A leucine on a helix of the DUF4258 domain-containing protein from Thermofilum adornatum lies beside a lysine-rich strand, at the center of the site that a nanobody is designed to cover. No binding measurements enter what follows: every structure and every outcome is a computed prediction.

Target sequence: MIKKKLVFTKHAREAIVKRELDAESILNAILAPDELFWDRRSGCMVAIKKDDLALIVVYEVTNEKFRVVTAFKSSKLVKLIRSKLSKGFWVKIQ

Starting nanobody: QVQLVESGGGLVQAGGSLRLSCAASGFTVRLDNMHWYRQAPGKEREWVAAIQRRDGGTHYADSVKGRFTISRDNAKNTVYLQMNSLKPEDTAVYYCNVLRKISPGVYETYWGQGTQVTVSS

This is the structural model for those sequences.
Amino acid sequence: MIKKKLVFTKHAREAIVKRELDAESILNAILAPDELFWDRRSGCMVAIKKDDLALIVVYEVTNEKFRVVTAFKSSKLVKLIRSKLSKGFWVKIQ
Amino acid sequence: QVQLVESGGGLVQAGGSLRLSCAASGFTVRLDNMHWYRQAPGKEREWVAAIQRRDGGTHYADSVKGRFTISRDNAKNTVYLQMNSLKPEDTAVYYCNVLRKISPGVYETYWGQGTQVTVSS
């Protein structure tokens, strides 16, 4: 049996309500991302799930939990990734 | 205590069928959304299907739509994945998964050790 906590910061909870996101879509992005990056400024993982709009999830991971810092959707995924890579902010993991 | 036990995997020829089971304990499957994921060796984990809590609405990944059917038996507290028209690309370990809310902003996600499906050409 495998168990892991999924916890949301105060900011992430507010973002989810404001942006009409749900915890299951966020977990799915974490568990089965289309692209995965590490943000060297914050130390967070950045999981991307592609759909009609891309879902971007910024989170921390330990052996015991996923801690979601924020999540948002973007219609300009290619531009976003290119900007973050060119600035050296994101490192591609997968 | 929550437990999920996947079973029903095996070796099958392309075009064949298998039915996977996910026996749950420690919670009532009707009251939570239930999911299937799969992972082949050397590949990333893939979401496969979901059945919504209460009303039983179903959702599928494009790669399995029309071939796979998720269902549940509330009396047996079990979720199923009927897999038809199997392809070699369906070869993977299949996991069932639940995300349960514990308190505001705190969830726990669970799955078992999985069941192996191997589709030969």

Residues are numbered sequentially along each chain, not by an antibody scheme. That leucine is the target's Leu27, and the strand includes Lys4 through Phe8. The binder's CDR3 loop pairs with the strand through backbone hydrogen bonds from Gly105, Tyr107 and Thr109, while its Leu99 rests against the helix. The binder's His35 and Tyr37 hydrogen-bond to the target's Glu24 and Asn28. Each variant is built on and compared with the reference, the best design so far.

Is the T109I variant predicted to hold the target more tightly? Seemingly yes. In CDR3, threonine touches the target's Lys4 and Leu27. Isoleucine keeps these contacts and the backbone bond to Lys4, and also reaches Leu6 and Phe66. A larger, wholly nonpolar side chain probably fills this hydrophobic patch better. Nearby, the binder's Glu108 gains a salt bridge to the target's Lys3, while its Trp111 lets go of Ile2. This variant becomes the reference.

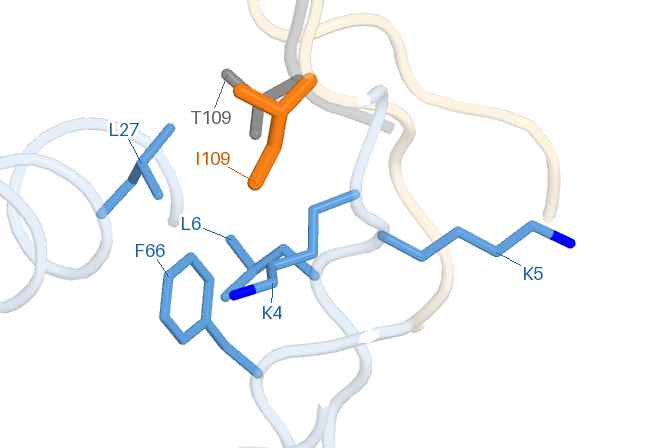
T109I is shown with the target's Lys4, Lys5, Leu6, Leu27 and Phe66, with the old side chain gray, the new one orange and target residues blue. Here and below, any dashes link polar atoms that lie close in one sampled model; only those that persist from model to model count as bonds in the text.

After H35Y/Y107F, is the binder expected to bind more or less avidly? Far less avidly, it seems. In CDR1, Tyr35 merely leans on the target's Glu24, where histidine makes a hydrogen bond. In CDR3, Phe107 keeps the backbone bond to Leu6 and still touches Phe8 and Ala23, but loses side-chain contact with Leu6. Leaving a carboxylate without its partner could be costly, though this pair alone cannot assign the blame.

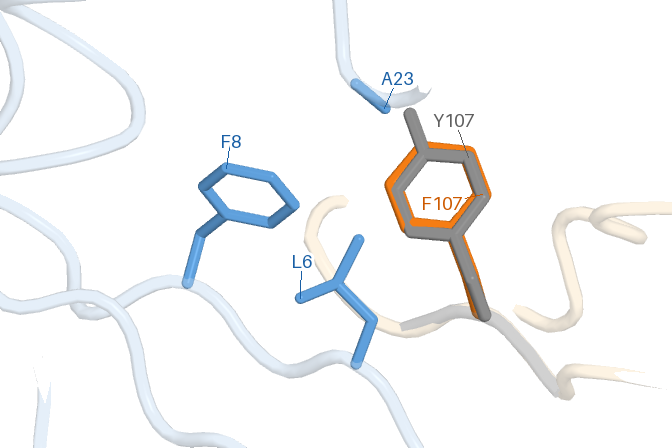
Y107F is shown with the target's Leu6, Phe8 and Ala23.

Does the L99V/I109T variant retain less predicted affinity than the reference? Yes, far less, and no reliable pose emerges. The binder's Leu99 normally meets the target's Leu6, Ala23, Glu24 and Leu27, sharing both leucines with Ile109. Shortening both side chains plausibly strips too much from one hydrophobic core.

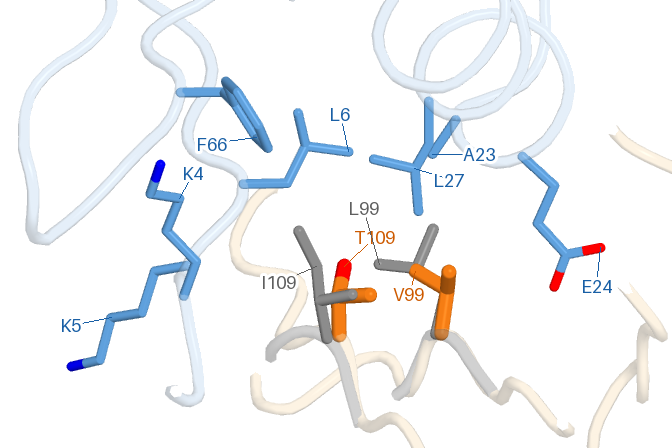
L99V/I109T is laid onto the earlier design's pose, with the target's Leu6, Ala23, Leu27 and Phe66 among the residues drawn.

Does L99K/Y110A tighten the modelled hold on the target? Seemingly not; the grip loosens. The binder's Lys99 touches the target's Leu27 and Leu31 but abandons Leu6, Ala23 and Glu24. Ala110 only grazes Ile2 and Lys3, whereas tyrosine lies against Lys3. A charged residue in a greasy spot and the missing ring may both contribute.

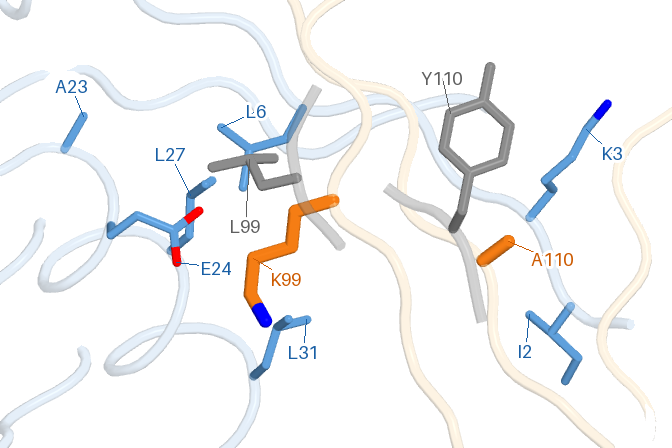
L99K/Y110A is shown with the target's Ile2, Lys3, Leu6, Ala23, Glu24, Leu27 and Leu31.

After Y107F alone, is predicted binding more or less avid? Apparently neither; it looks unchanged. Like tyrosine, phenylalanine bonds to the backbone of the target's Leu6 and sits against Leu6, Phe8 and Ala23, so the hydroxyl seems dispensable. This points to H35Y as the likelier cause of the earlier double variant's loss. The reference keeps Tyr107.

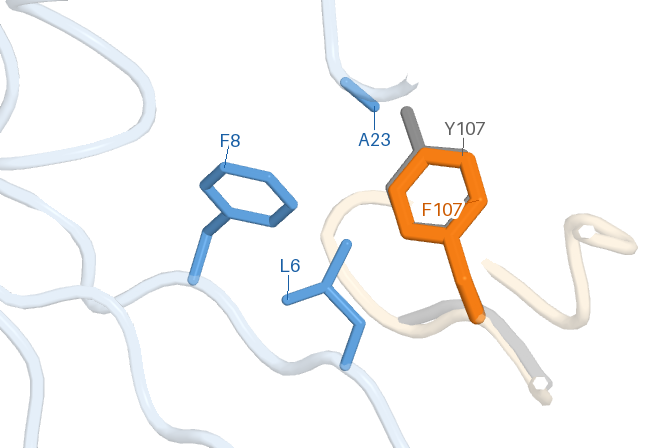
Y107F is shown beside the target's Leu6, Phe8 and Ala23.

Is the G105E variant computed to retain less affinity than the reference? Yes, it retains less. The CDR3 backbone still bonds to the target's Phe8, and the glutamate adds a salt bridge to Arg13. However, the binder's His35 and Tyr37 lose their hydrogen bonds to Glu24 and Asn28. The new side chain may shift the nanobody enough to cost more than the bridge repays.

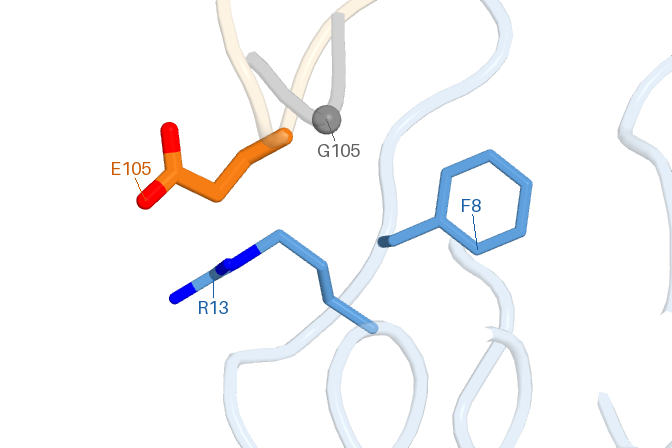
G105E is shown with the target's Phe8 and Arg13.

Is the I109D/Y110Q variant expected to hold on more tightly? Seemingly not; its grip loosens greatly, and the pose changes. The binder's Asp109 gives up isoleucine's hydrophobic contacts and forms a salt bridge with the target's Arg40, while Gln110 finds no lasting partner. Burying a carboxylate among Leu6, Leu27 and Phe66 would be unfavorable, which may explain the move.

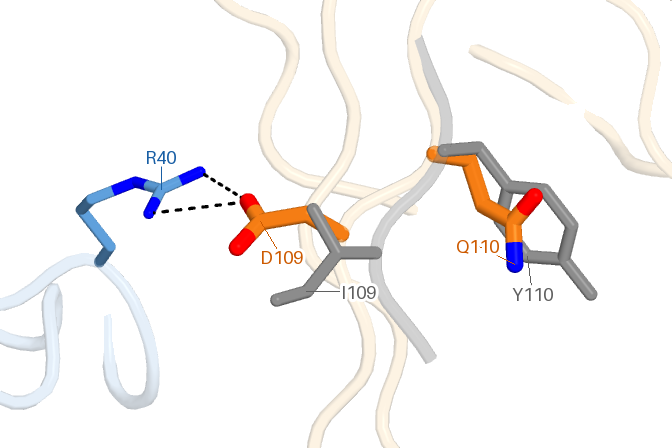
I109D/Y110Q is shown with the target's Arg40, the old binder laid onto the new pose.

After E108N/Y110E, does the modelled binder bind more or less avidly? More avidly, it seems. The binder's Asn108 gives up glutamate's salt bridge to the target's Lys3 and hydrogen-bonds to Lys5. Glu110 takes over the bridge, where tyrosine only touches Lys3, and Ile109 gains contact with Lys5. Giving each lysine its own polar partner is a plausible benefit. Both replacements pass into the reference.

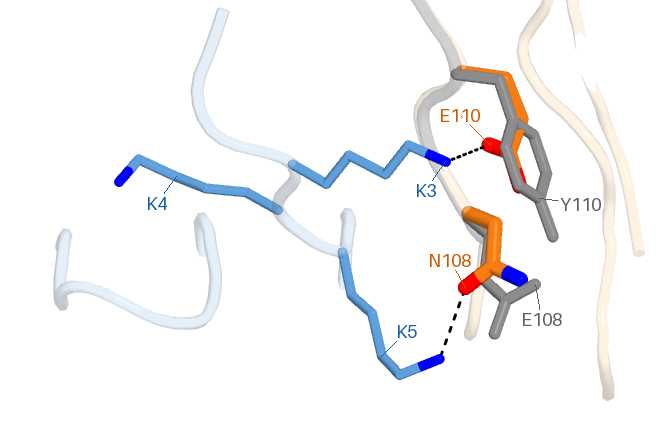
E108N/Y110E is shown with the target's Lys3, Lys4 and Lys5.

Does the N108Q/I109T variant retain less predicted affinity than the reference? Yes, far less. The binder's Gln108 preserves the hydrogen bond to the target's Lys5. Thr109 adds a hydrogen bond to the backbone of Lys4, but of isoleucine's packing partners it keeps only Leu27. Since T109I helps on its own, the lost hydrophobic contact is the likely cause.

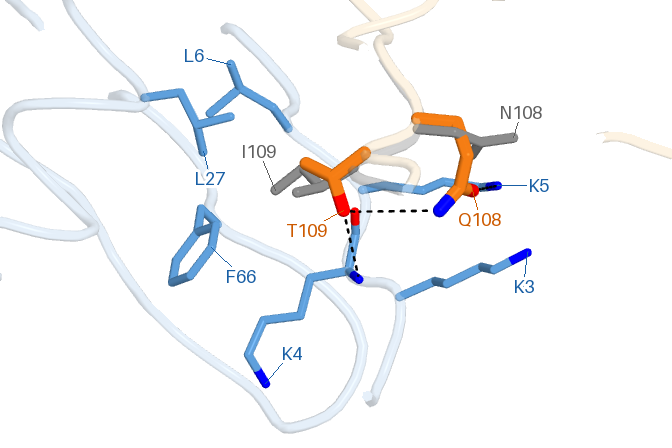
N108Q/I109T is shown with the target's Lys3, Lys4, Lys5, Leu6, Leu27 and Phe66.

Does the L99S variant have a tighter predicted hold? Seemingly not; its grip is far looser, and the model cannot place the binder with confidence. Small, polar serine presumably cannot cover the target's Leu6, Ala23 and Leu27 as leucine does. This lone replacement shows how much the modelled interface depends on the binder's Leu99.

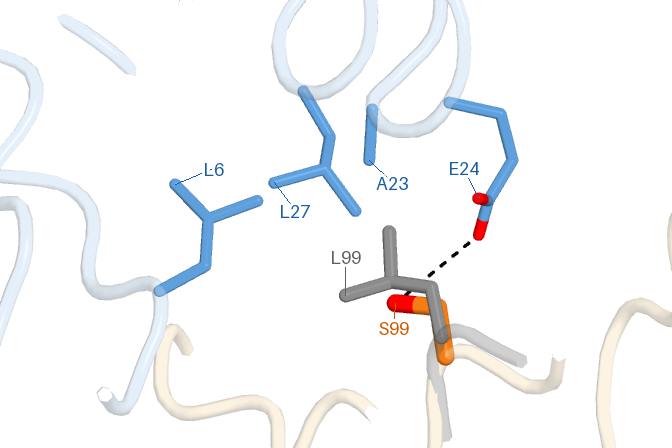
L99S is shown with the target's Leu6, Ala23, Glu24 and Leu27.

After V106I/N108Q, is binding computed to be more or less avid? Apparently neither; it looks unchanged. In CDR3, Ile106 skims the target's Lys5, Leu6 and Val7 just as valine does. Gln108 keeps the bond to Lys5 and adds one to the backbone of Lys4. Neither replacement is kept, but the tolerance of glutamine further implicates Thr109 in the N108Q/I109T result.

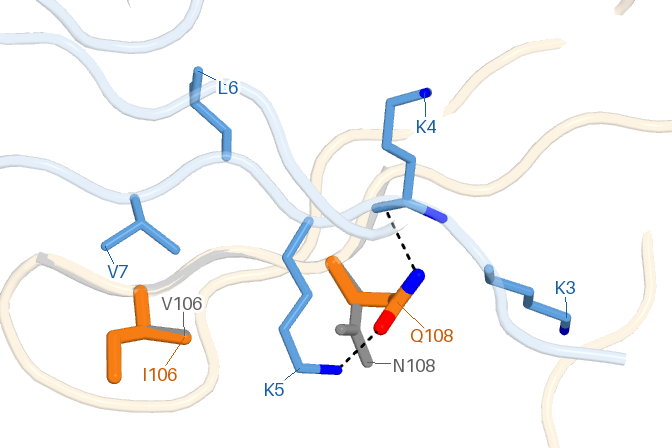
V106I/N108Q is shown with the target's Lys3 through Val7.

Is the L99F/I109Q variant predicted to retain less affinity than the reference? Yes, far less, and in a different pose. The binder's Phe99 leaves the Leu27 patch for the target's Arg40 and Arg41, and Gln109 makes no stable contact. The ring may be too bulky for the original site, the amide too polar, or both.

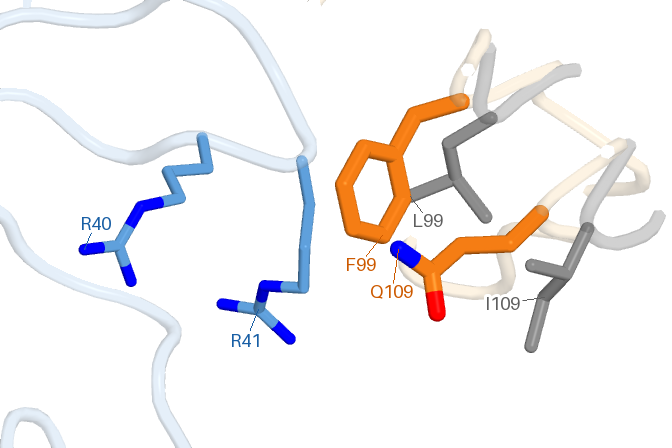
L99F/I109Q is shown with the target's Arg40 and Arg41, the old binder laid onto the new pose.

Does G105E/E110I give a tighter hold in the model? Seemingly not; the grip loosens. The binder's Glu105 again bridges to the target's Arg13, but Ile110 cannot replace glutamate's salt bridge to Lys3, and Tyr107 loses its side-chain contact with Leu6. G105E is already unfavorable alone, so the cost of E110I remains uncertain.

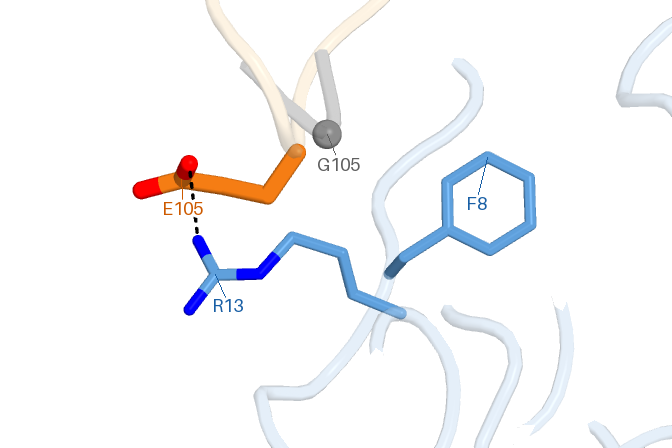
G105E is shown beside the target's Phe8 and Arg13.

After D32Y/P104I, is the binder expected to bind more or less avidly? More avidly, it seems. Position 32 in CDR1 has no steady contact with the target as either residue. In CDR3, Ile104 settles against the target's Arg13, which proline hardly reaches. Contact with the nonpolar stem of arginine could explain the gain, although neither replacement is tested alone. Both join the reference.

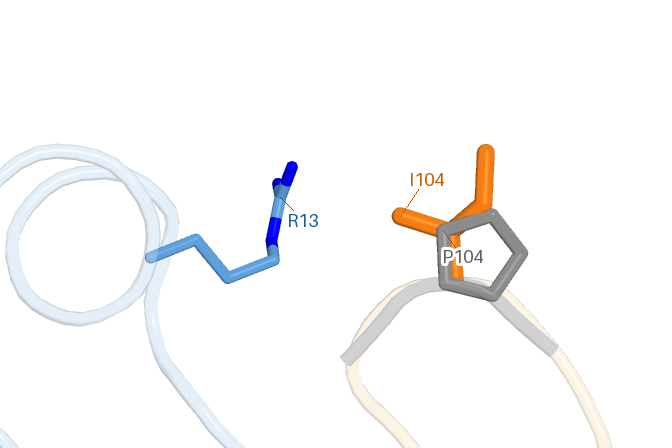
P104I is shown with the target's Arg13.

Does the N97V/V106L variant retain less computed affinity than the reference? No, it retains about the same. At the base of CDR3, Val97 brushes the target's Leu31 where asparagine brushes Leu27. Leu106 touches Lys5, whereas valine in this reference touches Val7. These look like even trades of peripheral contacts, and the reference stands.

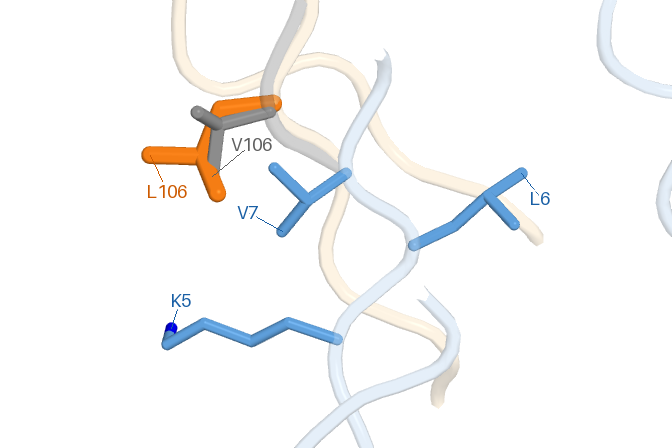
V106L is shown with the target's Lys5, Leu6 and Val7.

Is the R53G/R100I variant predicted to hold on more tightly? Seemingly not; its grip stays similar. Neither position 53 in CDR2 nor position 100 in CDR3 engages the target steadily, before or after, so removing these positive charges has little apparent effect. The reference keeps both arginines.

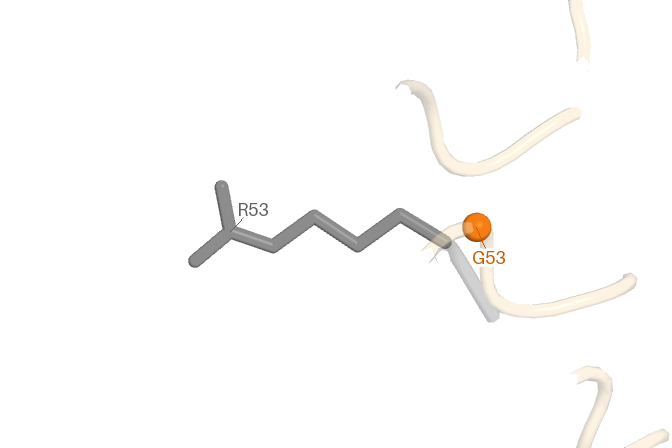
R53G is shown with no target residue close enough to be drawn.

After I104W/Y107V, is modelled binding more or less avid? Far less avidly bound is how this variant looks. The binder's Trp104 still touches the target's Arg13. Val107 keeps the backbone bond to Leu6 and touches Leu6 and Phe8, but no longer reaches Ala23. The binder's His35, Tyr37 and Arg45 also lose their hydrogen bonds to Glu24, Asn28 and the backbone of Leu31. Either the missing ring at 107 or the added bulk at 104 could unseat the nanobody from the helix.

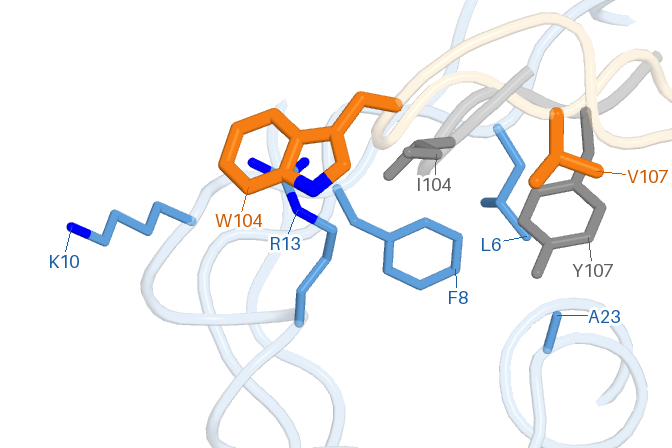
I104W/Y107V is shown with the target's Leu6, Phe8, Lys10, Arg13 and Ala23.

The best design overall carries D32Y/P104I/E108N/T109I/Y110E. It is predicted to bind far better than the starting nanobody, with a confidently modelled interface.

Final nanobody: QVQLVESGGGLVQAGGSLRLSCAASGFTVRLYNMHWYRQAPGKEREWVAAIQRRDGGTHYADSVKGRFTISRDNAKNTVYLQMNSLKPEDTAVYYCNVLRKISIGVYNIEWGQGTQVTVSS

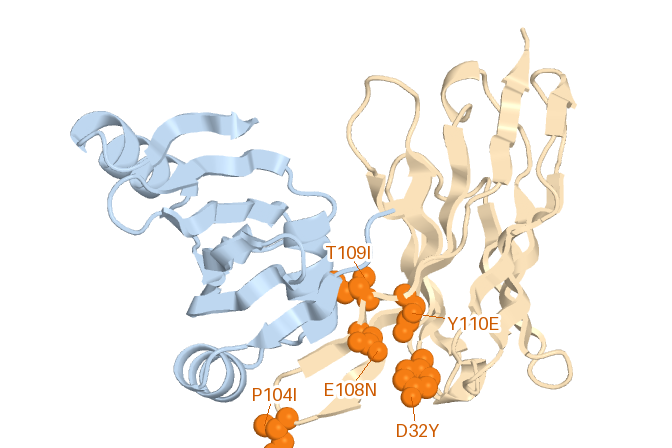
The final complex is shown with the target pale blue, the binder pale orange and the side chains that differ from the start as orange spheres.

The predictions favor a binder that pairs its CDR3 backbone with the target's Lys4, Leu6 and Phe8 and covers the patch around Leu6, Leu27 and Phe66 with Leu99 and Ile109. An aromatic ring at binder position 107, either tyrosine or phenylalanine, suits the space between Phe8 and Ala23. Along the helix, they favor His35 and Tyr37 as hydrogen-bond partners for the target's Glu24 and Asn28.

At the edges, the favored pattern is an amide at binder position 108 for the target's Lys5, isoleucine at 104 against Arg13, and glycine at 105. Glutamate at 110 near Lys3 is less certain, since its salt bridge is not among the final model's contacts. Position 106 appears to accept valine, isoleucine or leucine. The predictions argue against smaller, polar or charged side chains at 99 and 109, against glutamate at 105 despite its salt bridge, and against replacements that pull the binder's hydrogen bonds away from the helix.